# Designing an antibody Fv against a peptidase A2 domain-containing protein

The target, from unclassified Candidatus Altiarchaeales, is this peptidase A2 domain-containing protein or one domain of it: MSEAKMEFDYIDNVPIIRATVTNKDKEMSIYFFVDSGADITMIPISAAKRLGFTKWDNKLLFAEGVGGGKIPYFIRKVNISVGNKKFESEIACALSDDVPFLFGRKSFNGTICFNEKRKKIIFNE

The starting heavy and light chains, each numbered sequentially, are: VH: EVQLQQSGAELVKPGASVKLSCTASGFPIDYFQMHWVKQRPEKGLEWIGRIAPQTGATKYDPKFQDKATITADTSSNTAYLQLSSLTSEDTAVYYCAGFLPPPKQYWGQGTTLTVSS VL: DIQMTQSPASLSASVGETVTITCRASGNIGNRLAWYQQKQGKSPQLLVYNANKLADGVPSRFSGSGSGTQYSLKINSLQPEDFGSYYCQHYLNGFITFGGGTKLEIK

Folding the sequences together gives this model.
Amino acid sequence: MSEAKMEFDYIDNVPIIRATVTNKDKEMSIYFFVDSGADITMIPISAAKRLGFTKWDNKLLFAEGVGGGKIPYFIRKVNISVGNKKFESEIACALSDDVPFLFGRKSFNGTICFNEKRKKIIFNE
Amino acid sequence: EVQLQQSGAELVKPGASVKLSCTASGFPIDYFQMHWVKQRPEKGLEWIGRIAPQTGATKYDPKFQDKATITADTSSNTAYLQLSSLTSEDTAVYYCAGFLPPPKQYWGQGTTLTVSS
Amino acid sequence: DIQMTQSPASLSASVGETVTITCRASGNIGNRLAWYQQKQGKSPQLLVYNANKLADGVPSRFSGSGSGTQYSLKINSLQPEDFGSYYCQHYLNGFITFGGGTKLEIK
């Protein structure tokens, strides 16, 4: 049974949350779209660089973008704070600034509920 | 309700600079990619560039690289388009647009810029 | 840079007719194409994205199709409110390019 339930209102019918992403002594407050179709949380390269991820190797992964294009990315481990919860997560750092800030389902080890009637995002551990 | 409100019409002389504004209400501009589009009747719509306000990252059409500067101030919820070294070719309506994923778009009402002696 | 050639530049049609507007790209754009409607004195409005997906609130009489370098917007059974200008729009690597536009006028 879960004791920790967090609710966030949709904004203009869009499921958006504000999260703090931390790597060592660097952090950003980021508005993420919560996307049930996204496995991994993704940030653009300019955000990754602000978090200190300025170097990566040639072993890039690829995500399929809308319209069939490929988006190269690398993975880094960060700490994420959403509401009163903190957790470690792997995130995709896209090699482009033409990607959205997406919060993927694998970043939260629990239940994410999209309540379309109440226009709320609900996080349960 | 999201709205983008653009600044009023401008009448300026050749050689001057102008700064047009686009203020969002109902959403922080942090959520958007903020785009600027120029329209003259004979040329249709021309994309100028965009900014990602959360990071300040910009991208410009090469035609506008030396003409336009796009900025954003998240504390005032406003994006800006600065145009320099104005000529008669800069006479147009300028639109701002906020893009969200999925493909939600919000457009401002346009600002008419007239460059005249 | 990808060039977008939109045709026709203008088109006259009657209410109830079906019209098609085409857009050709100078290279493969992978369905990264949108269609916009702009009525006189108003800002552009998104109609179709990803070549064939209707934006929210757009009537089903609009449809997009195509792949590779050739794309079309079809408007079935024209209504009085459909007259205005139409633009295709492509993006690649964060750059946006609009087609030259098509003015759709009542016959």

All structures and outcomes here are computed predictions, not experimental measurements.

## The heavy-chain loops near target F101 and D98

The predicted verdict on A to Q at heavy position 52 is improved binding. Alanine makes no lasting contact, whereas glutamine reaches target F101, probably filling unused space. Heavy Q54 also gains target Y31, although heavy P101 loses its packing. This candidate becomes the baseline.

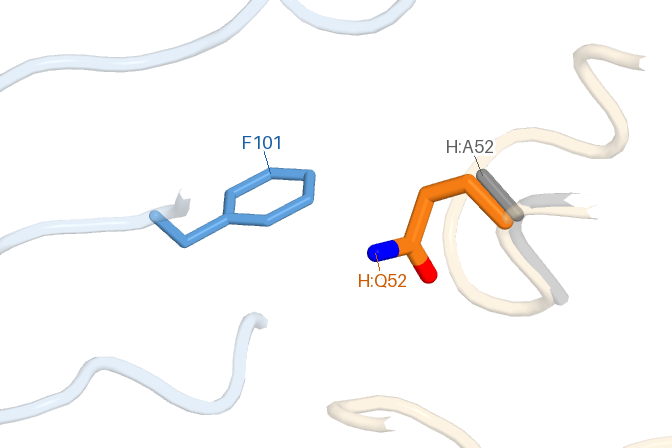
A to Q at heavy position 52 beside target F101, with the old side chain gray, the new one orange and target residues blue. Here and below, any dashes link polar atoms that lie close in one sampled model; the description keeps to bonds found in a majority of the models.

For R to E at heavy position 50, the computed change in binding is a large decrease. Arginine forms a salt bridge with target D98. Glutamate puts a negative charge beside that aspartate, presumably turning attraction into repulsion.

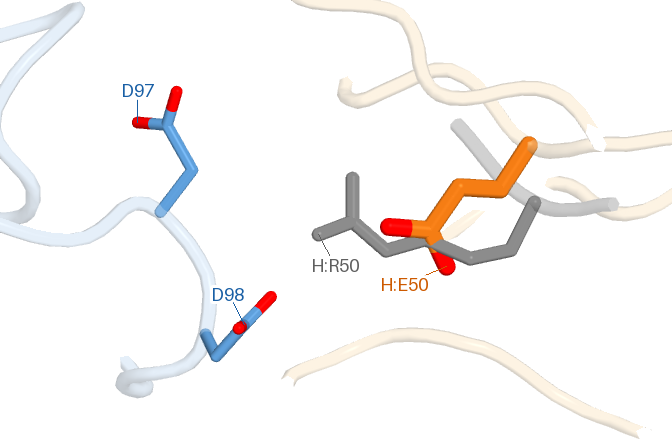
R to E at heavy position 50, with target D97 and D98.

Per the model, combining D to L at heavy position 30, L to I at heavy 100 and L to R at light 92 probably lowers affinity. Heavy L30 lies against target Y31 as the aspartate did, and the other two positions make no stable contact. Nearby, heavy Y31 loses target F101 and heavy Q54 loses target I30 and Y31, suggesting an indirect cost.

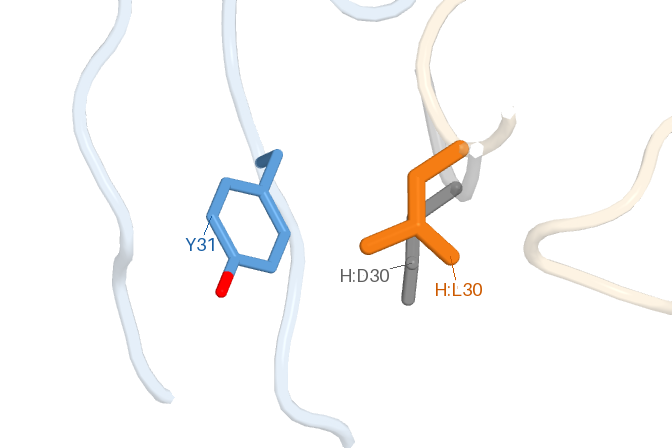
D to L at heavy position 30, with target Y31.

Against the baseline, T to P at heavy position 55, Y to F at heavy 106 and L to G at light 92 are together predicted to be far worse. The candidate cannot be placed reliably, so its contacts are unknown. It lacks the hydroxyls that bonded heavy T55 to target S46 and heavy Y106 to target D12, which may contribute.

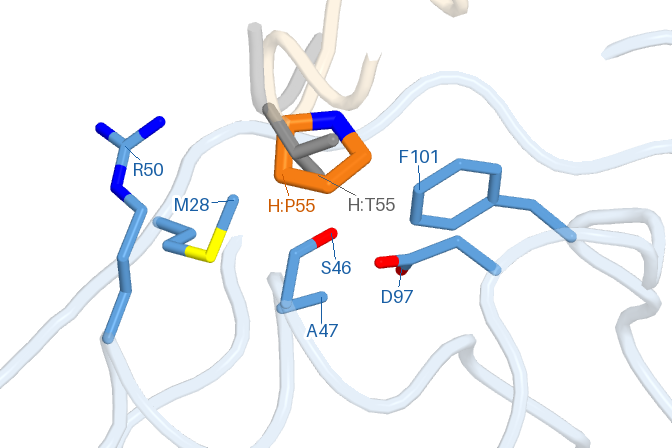
T to P at heavy position 55, laid onto the earlier pose, with target M28, S46, A47, R50, D97 and F101.

Given Q to M at heavy position 33, Q to F at heavy 52 and N to S at light 93, predicted binding drops sharply. Heavy F52 extends its packing from target F101 to P44 and D97, but heavy Y31 loses a hydrogen bond to the target F101 backbone. Heavy position 33 gives up only glancing contacts, and light 93 still grazes target D98. The ring may crowd its neighbours, though its effect is not isolated.

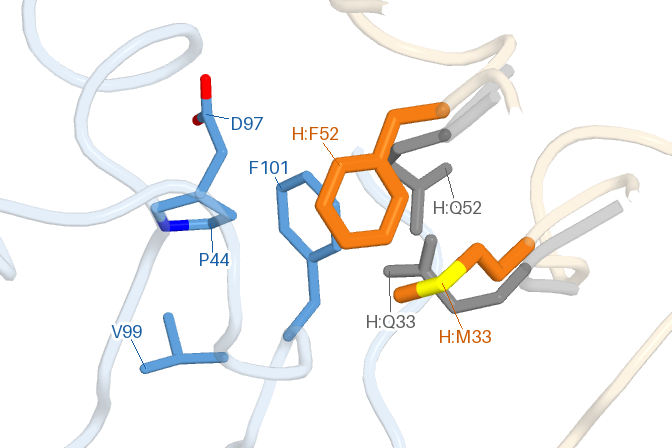
Q to F at heavy position 52 and Q to M at heavy 33, with target P44, D97, V99 and F101.

The computed verdict on D to L at heavy position 30 with L to G at light 92 is greatly reduced binding. Heavy L30 again keeps target Y31, while heavy Y31 again loses target F101. Light position 92 remains out of contact, and these small shifts do not explain so large a loss.

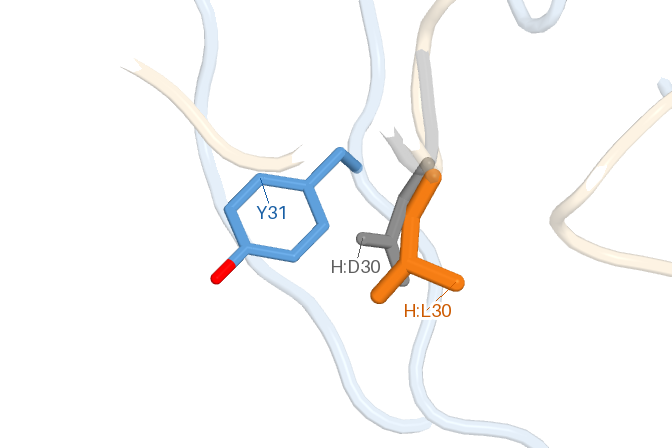
D to L at heavy position 30, next to target Y31.

## The light chain and the target loop around G67

For F to K at heavy position 27, R to S at light 32 and Y to W at light 91, the predicted change in binding is a decrease. Light S32 bonds to the target G67 backbone and light W91 reaches target V66. However, heavy K27 only brushes target I11, where phenylalanine covered I11 and I16, and heavy Y31 loses target F32 and F101. Those hydrophobic losses may outweigh the gains.

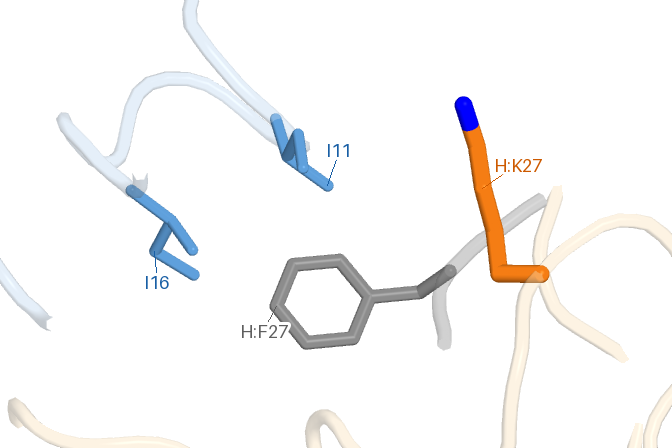
F to K at heavy position 27, with target I11 and I16.

Per the model, N to L at light position 31 with R to Y at light 32 probably boosts affinity. Previously, only the arginine of this pair grazed target G67. Now both residues rest on it, and the tyrosine bonds to the target G69 backbone. Glycines leave the main chain exposed, which plausibly suits a leucine and a flat ring. Both substitutions enter the baseline.

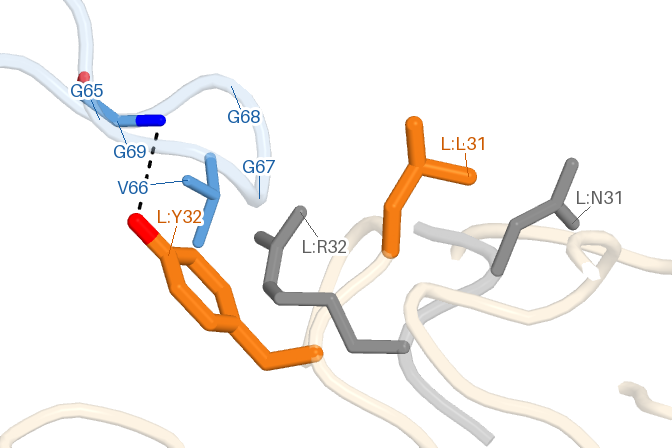
N to L at light position 31 and R to Y at light 32, with target G65 through G69.

## The surface from target D12 to D98

Relative to the baseline, P to V at heavy position 28 with K to P at heavy 59 is computed to be worse. Heavy V28 trades packing on target I11 and Y31 for a backbone hydrogen bond to target D12. Heavy P59 cannot keep the lysine's salt bridge with target D98, a plausible cost.

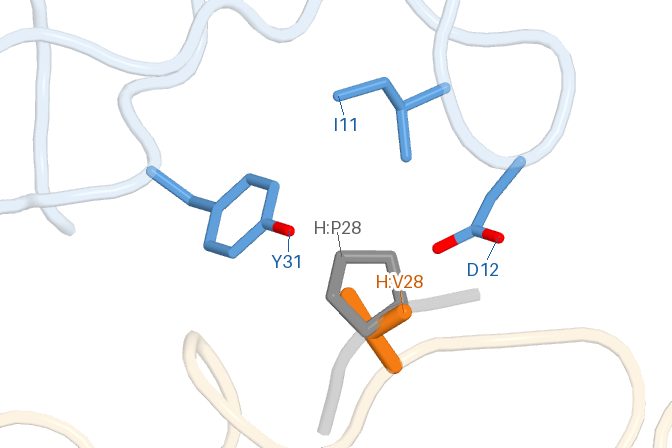
P to V at heavy position 28, with target I11, D12 and Y31.

Given P to L at heavy position 28, F to T at heavy 32 and G to D at heavy 56, predicted binding rises. Heavy L28 keeps target Y31 but releases I11, heavy T32 stays out of contact, and heavy D56 just reaches the oppositely charged target R50. The benefit may lie in rearrangement: heavy Y31 takes over target I11 from heavy F27, heavy Q52 bonds to the target D97 backbone, and heavy L100 meets target F33. All three substitutions are carried forward.

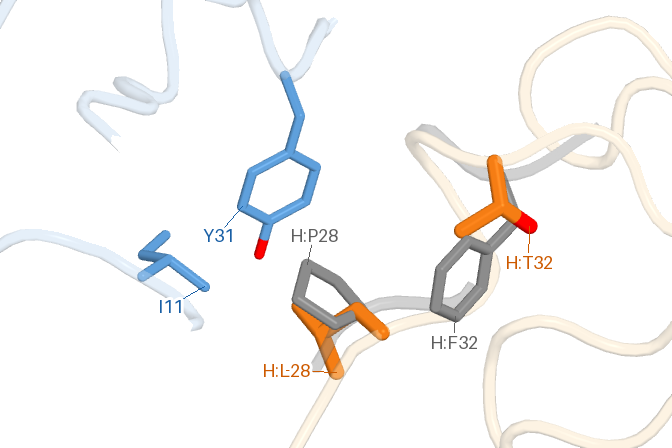
P to L at heavy position 28 and F to T at heavy 32, with target I11 and Y31.

The predicted verdict on R to V at heavy position 50, Y to T at heavy 106 and G to D at light 94 is much weaker binding. The first removes a salt bridge to target D98, and the second a hydrogen bond to target D12. Light D94 bonds to target S96 but sets a like charge against D98, probably compounding the loss.

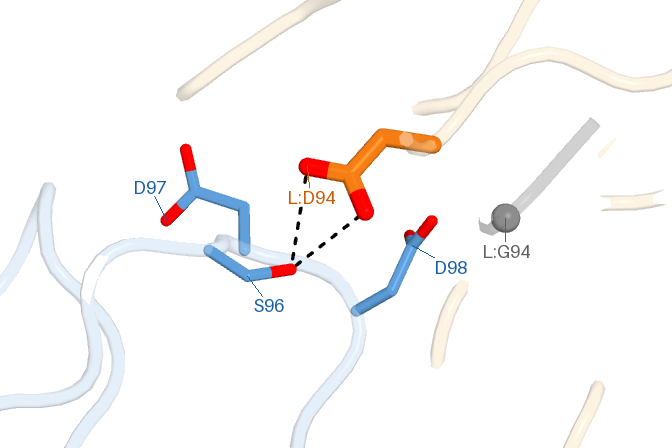
G to D at light position 94, with target S96, D97 and D98.

For D to S at heavy position 30 with A to T at heavy 57, the computed change in binding is a decrease. Serine preserves the contact with target Y31. Threonine only skims target S46 and D97, where alanine sat against D97, so its branched side chain may fit less well.

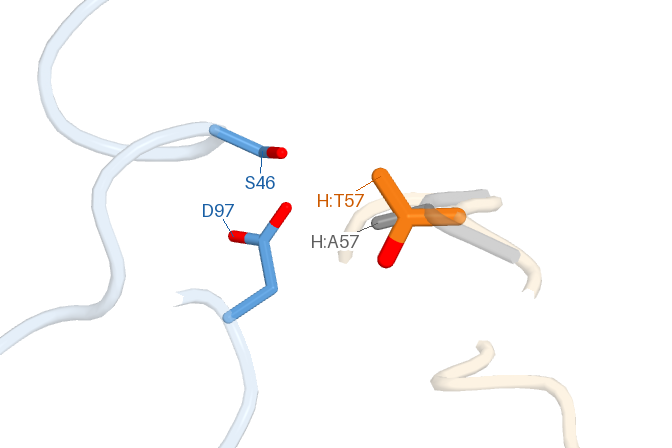
A to T at heavy position 57, with target S46 and D97.

Per the model, K to I at heavy position 104 probably lowers affinity. Lysine provides a salt bridge and a hydrogen bond to target D12, and isoleucine provides neither. Heavy Y106 also loses its bond to D12, and a new one from heavy Y31 apparently fails to compensate.

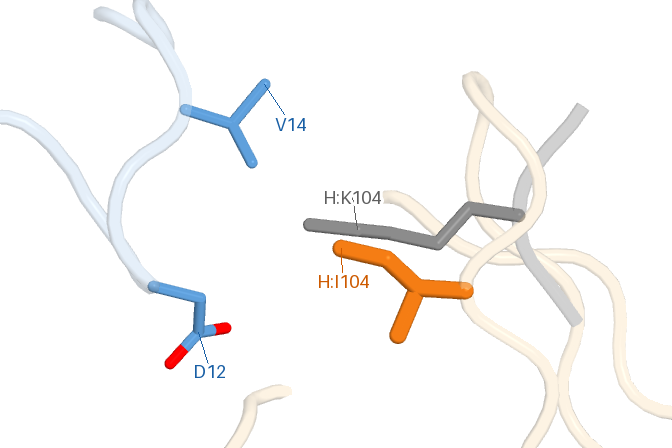
K to I at heavy position 104, with target D12 and V14.

## Packing around target Y31 and F101

Compared with the baseline, F to Y at heavy position 27 with T to N at heavy 55 is predicted to be far worse. Heavy Y27 loosens the contact with target D12. Heavy N55 keeps its hydrogen bonds but shifts its packing from target S46 and A47 to F101, which heavy Q52 loses. The two side chains may compete for that ring.

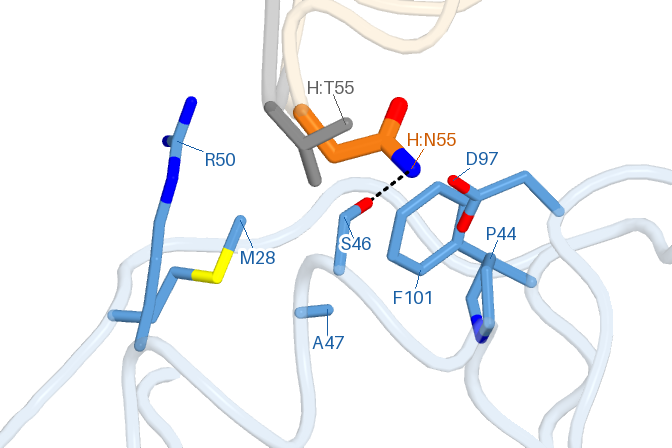
T to N at heavy position 55, with target M28, P44, S46, A47, R50, D97 and F101.

Given Y to F at heavy position 31 and G to A at light 30, predicted binding drops. Heavy Y31 spans target I11, I16, Y31 and F33, whereas phenylalanine retains only I16, so the hydroxyl may help position the ring. Light A30 merely brushes target V66 and G67.

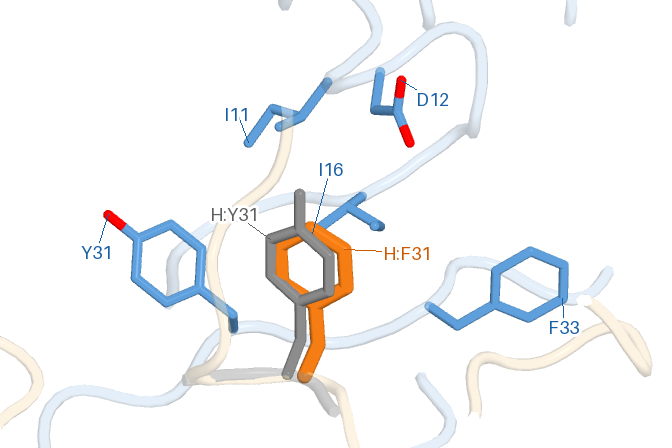
Y to F at heavy position 31, with target I11, D12, I16, Y31 and F33.

The computed verdict on Q to Y at heavy position 52 is reduced binding. Tyrosine keeps target F101, but exchanges glutamine's P44 packing and D97 backbone bond for D97 packing and a V99 backbone bond. Considered alongside the earlier phenylalanine, this suggests that a slender polar side chain fits better than a ring.

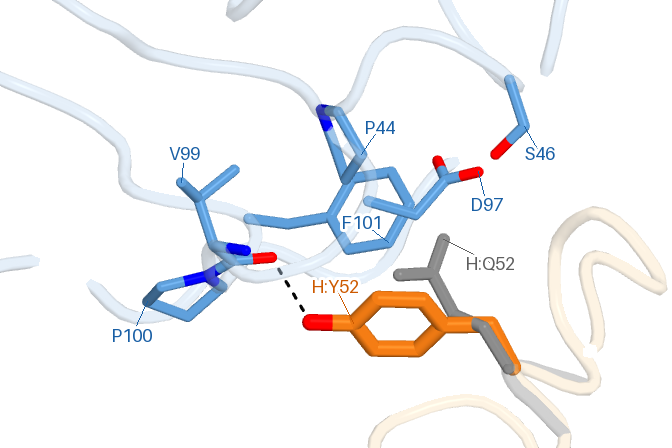
Q to Y at heavy position 52, with target P44, S46, D97, V99, P100 and F101.

For L to I at heavy position 28, Y to M at heavy 31 and A to S at heavy 57, the predicted change in binding is a decrease. Heavy I28 adds target I11 and D12, heavy M31 swaps target I11 for F32, and heavy S57 bonds to target D97. Elsewhere, heavy T55 and Y106 lose their hydrogen bonds to target S46 and D12, perhaps outweighing these gains.

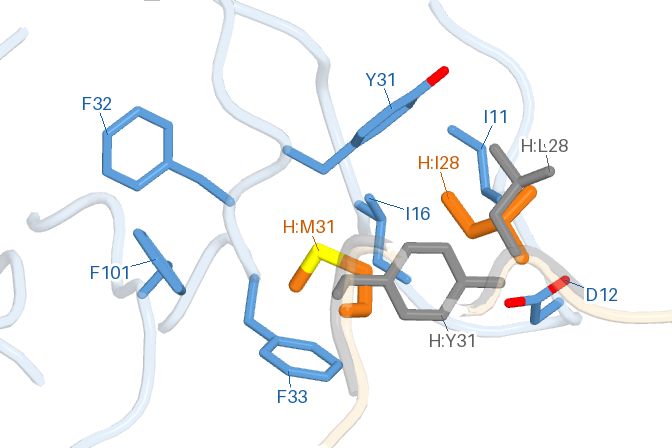
Y to M at heavy position 31 and L to I at heavy 28, with target I11, D12, I16, Y31, F32, F33 and F101.

## The interface as a whole

The best design carries heavy L28, T32, Q52 and D56 and light L31 and Y32. It has a confidently modelled interface and is predicted to bind far better than the start: VH: EVQLQQSGAELVKPGASVKLSCTASGFLIDYTQMHWVKQRPEKGLEWIGRIQPQTDATKYDPKFQDKATITADTSSNTAYLQLSSLTSEDTAVYYCAGFLPPPKQYWGQGTTLTVSS VL: DIQMTQSPASLSASVGETVTITCRASGNIGLYLAWYQQKQGKSPQLLVYNANKLADGVPSRFSGSGSGTQYSLKINSLQPEDFGSYYCQHYLNGFITFGGGTKLEIK

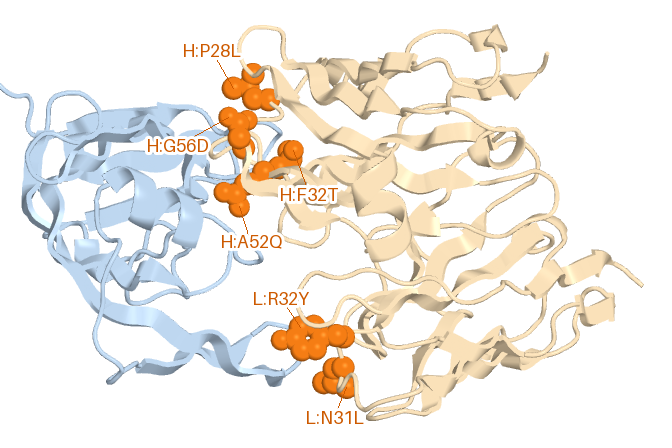
The final complex, with the target pale blue, the binder pale orange and side chains that differ from the start as orange spheres.

The predictions favor positive charges facing two target aspartates: heavy R50 and K59 at D98, and heavy K104, supported by the hydroxyl of heavy Y106, at D12. Between them, they favor tyrosine at heavy position 31 across target I11, I16, Y31 and F33, and glutamine at heavy 52 against target F101 and the D97 backbone. Small heavy T55 and A57 appear to suit target S46, A47 and D97, while light L31 and Y32 together cover the target's glycine-rich loop.

The predictions disfavor acidic residues near target D98, loss of the charge facing target D12, and aromatic rings at heavy position 52. Candidates that replace heavy F27 or D30 or light L92 also fare worse, though always alongside other substitutions. An added contact is not enough in itself, since it often comes at the expense of existing ones.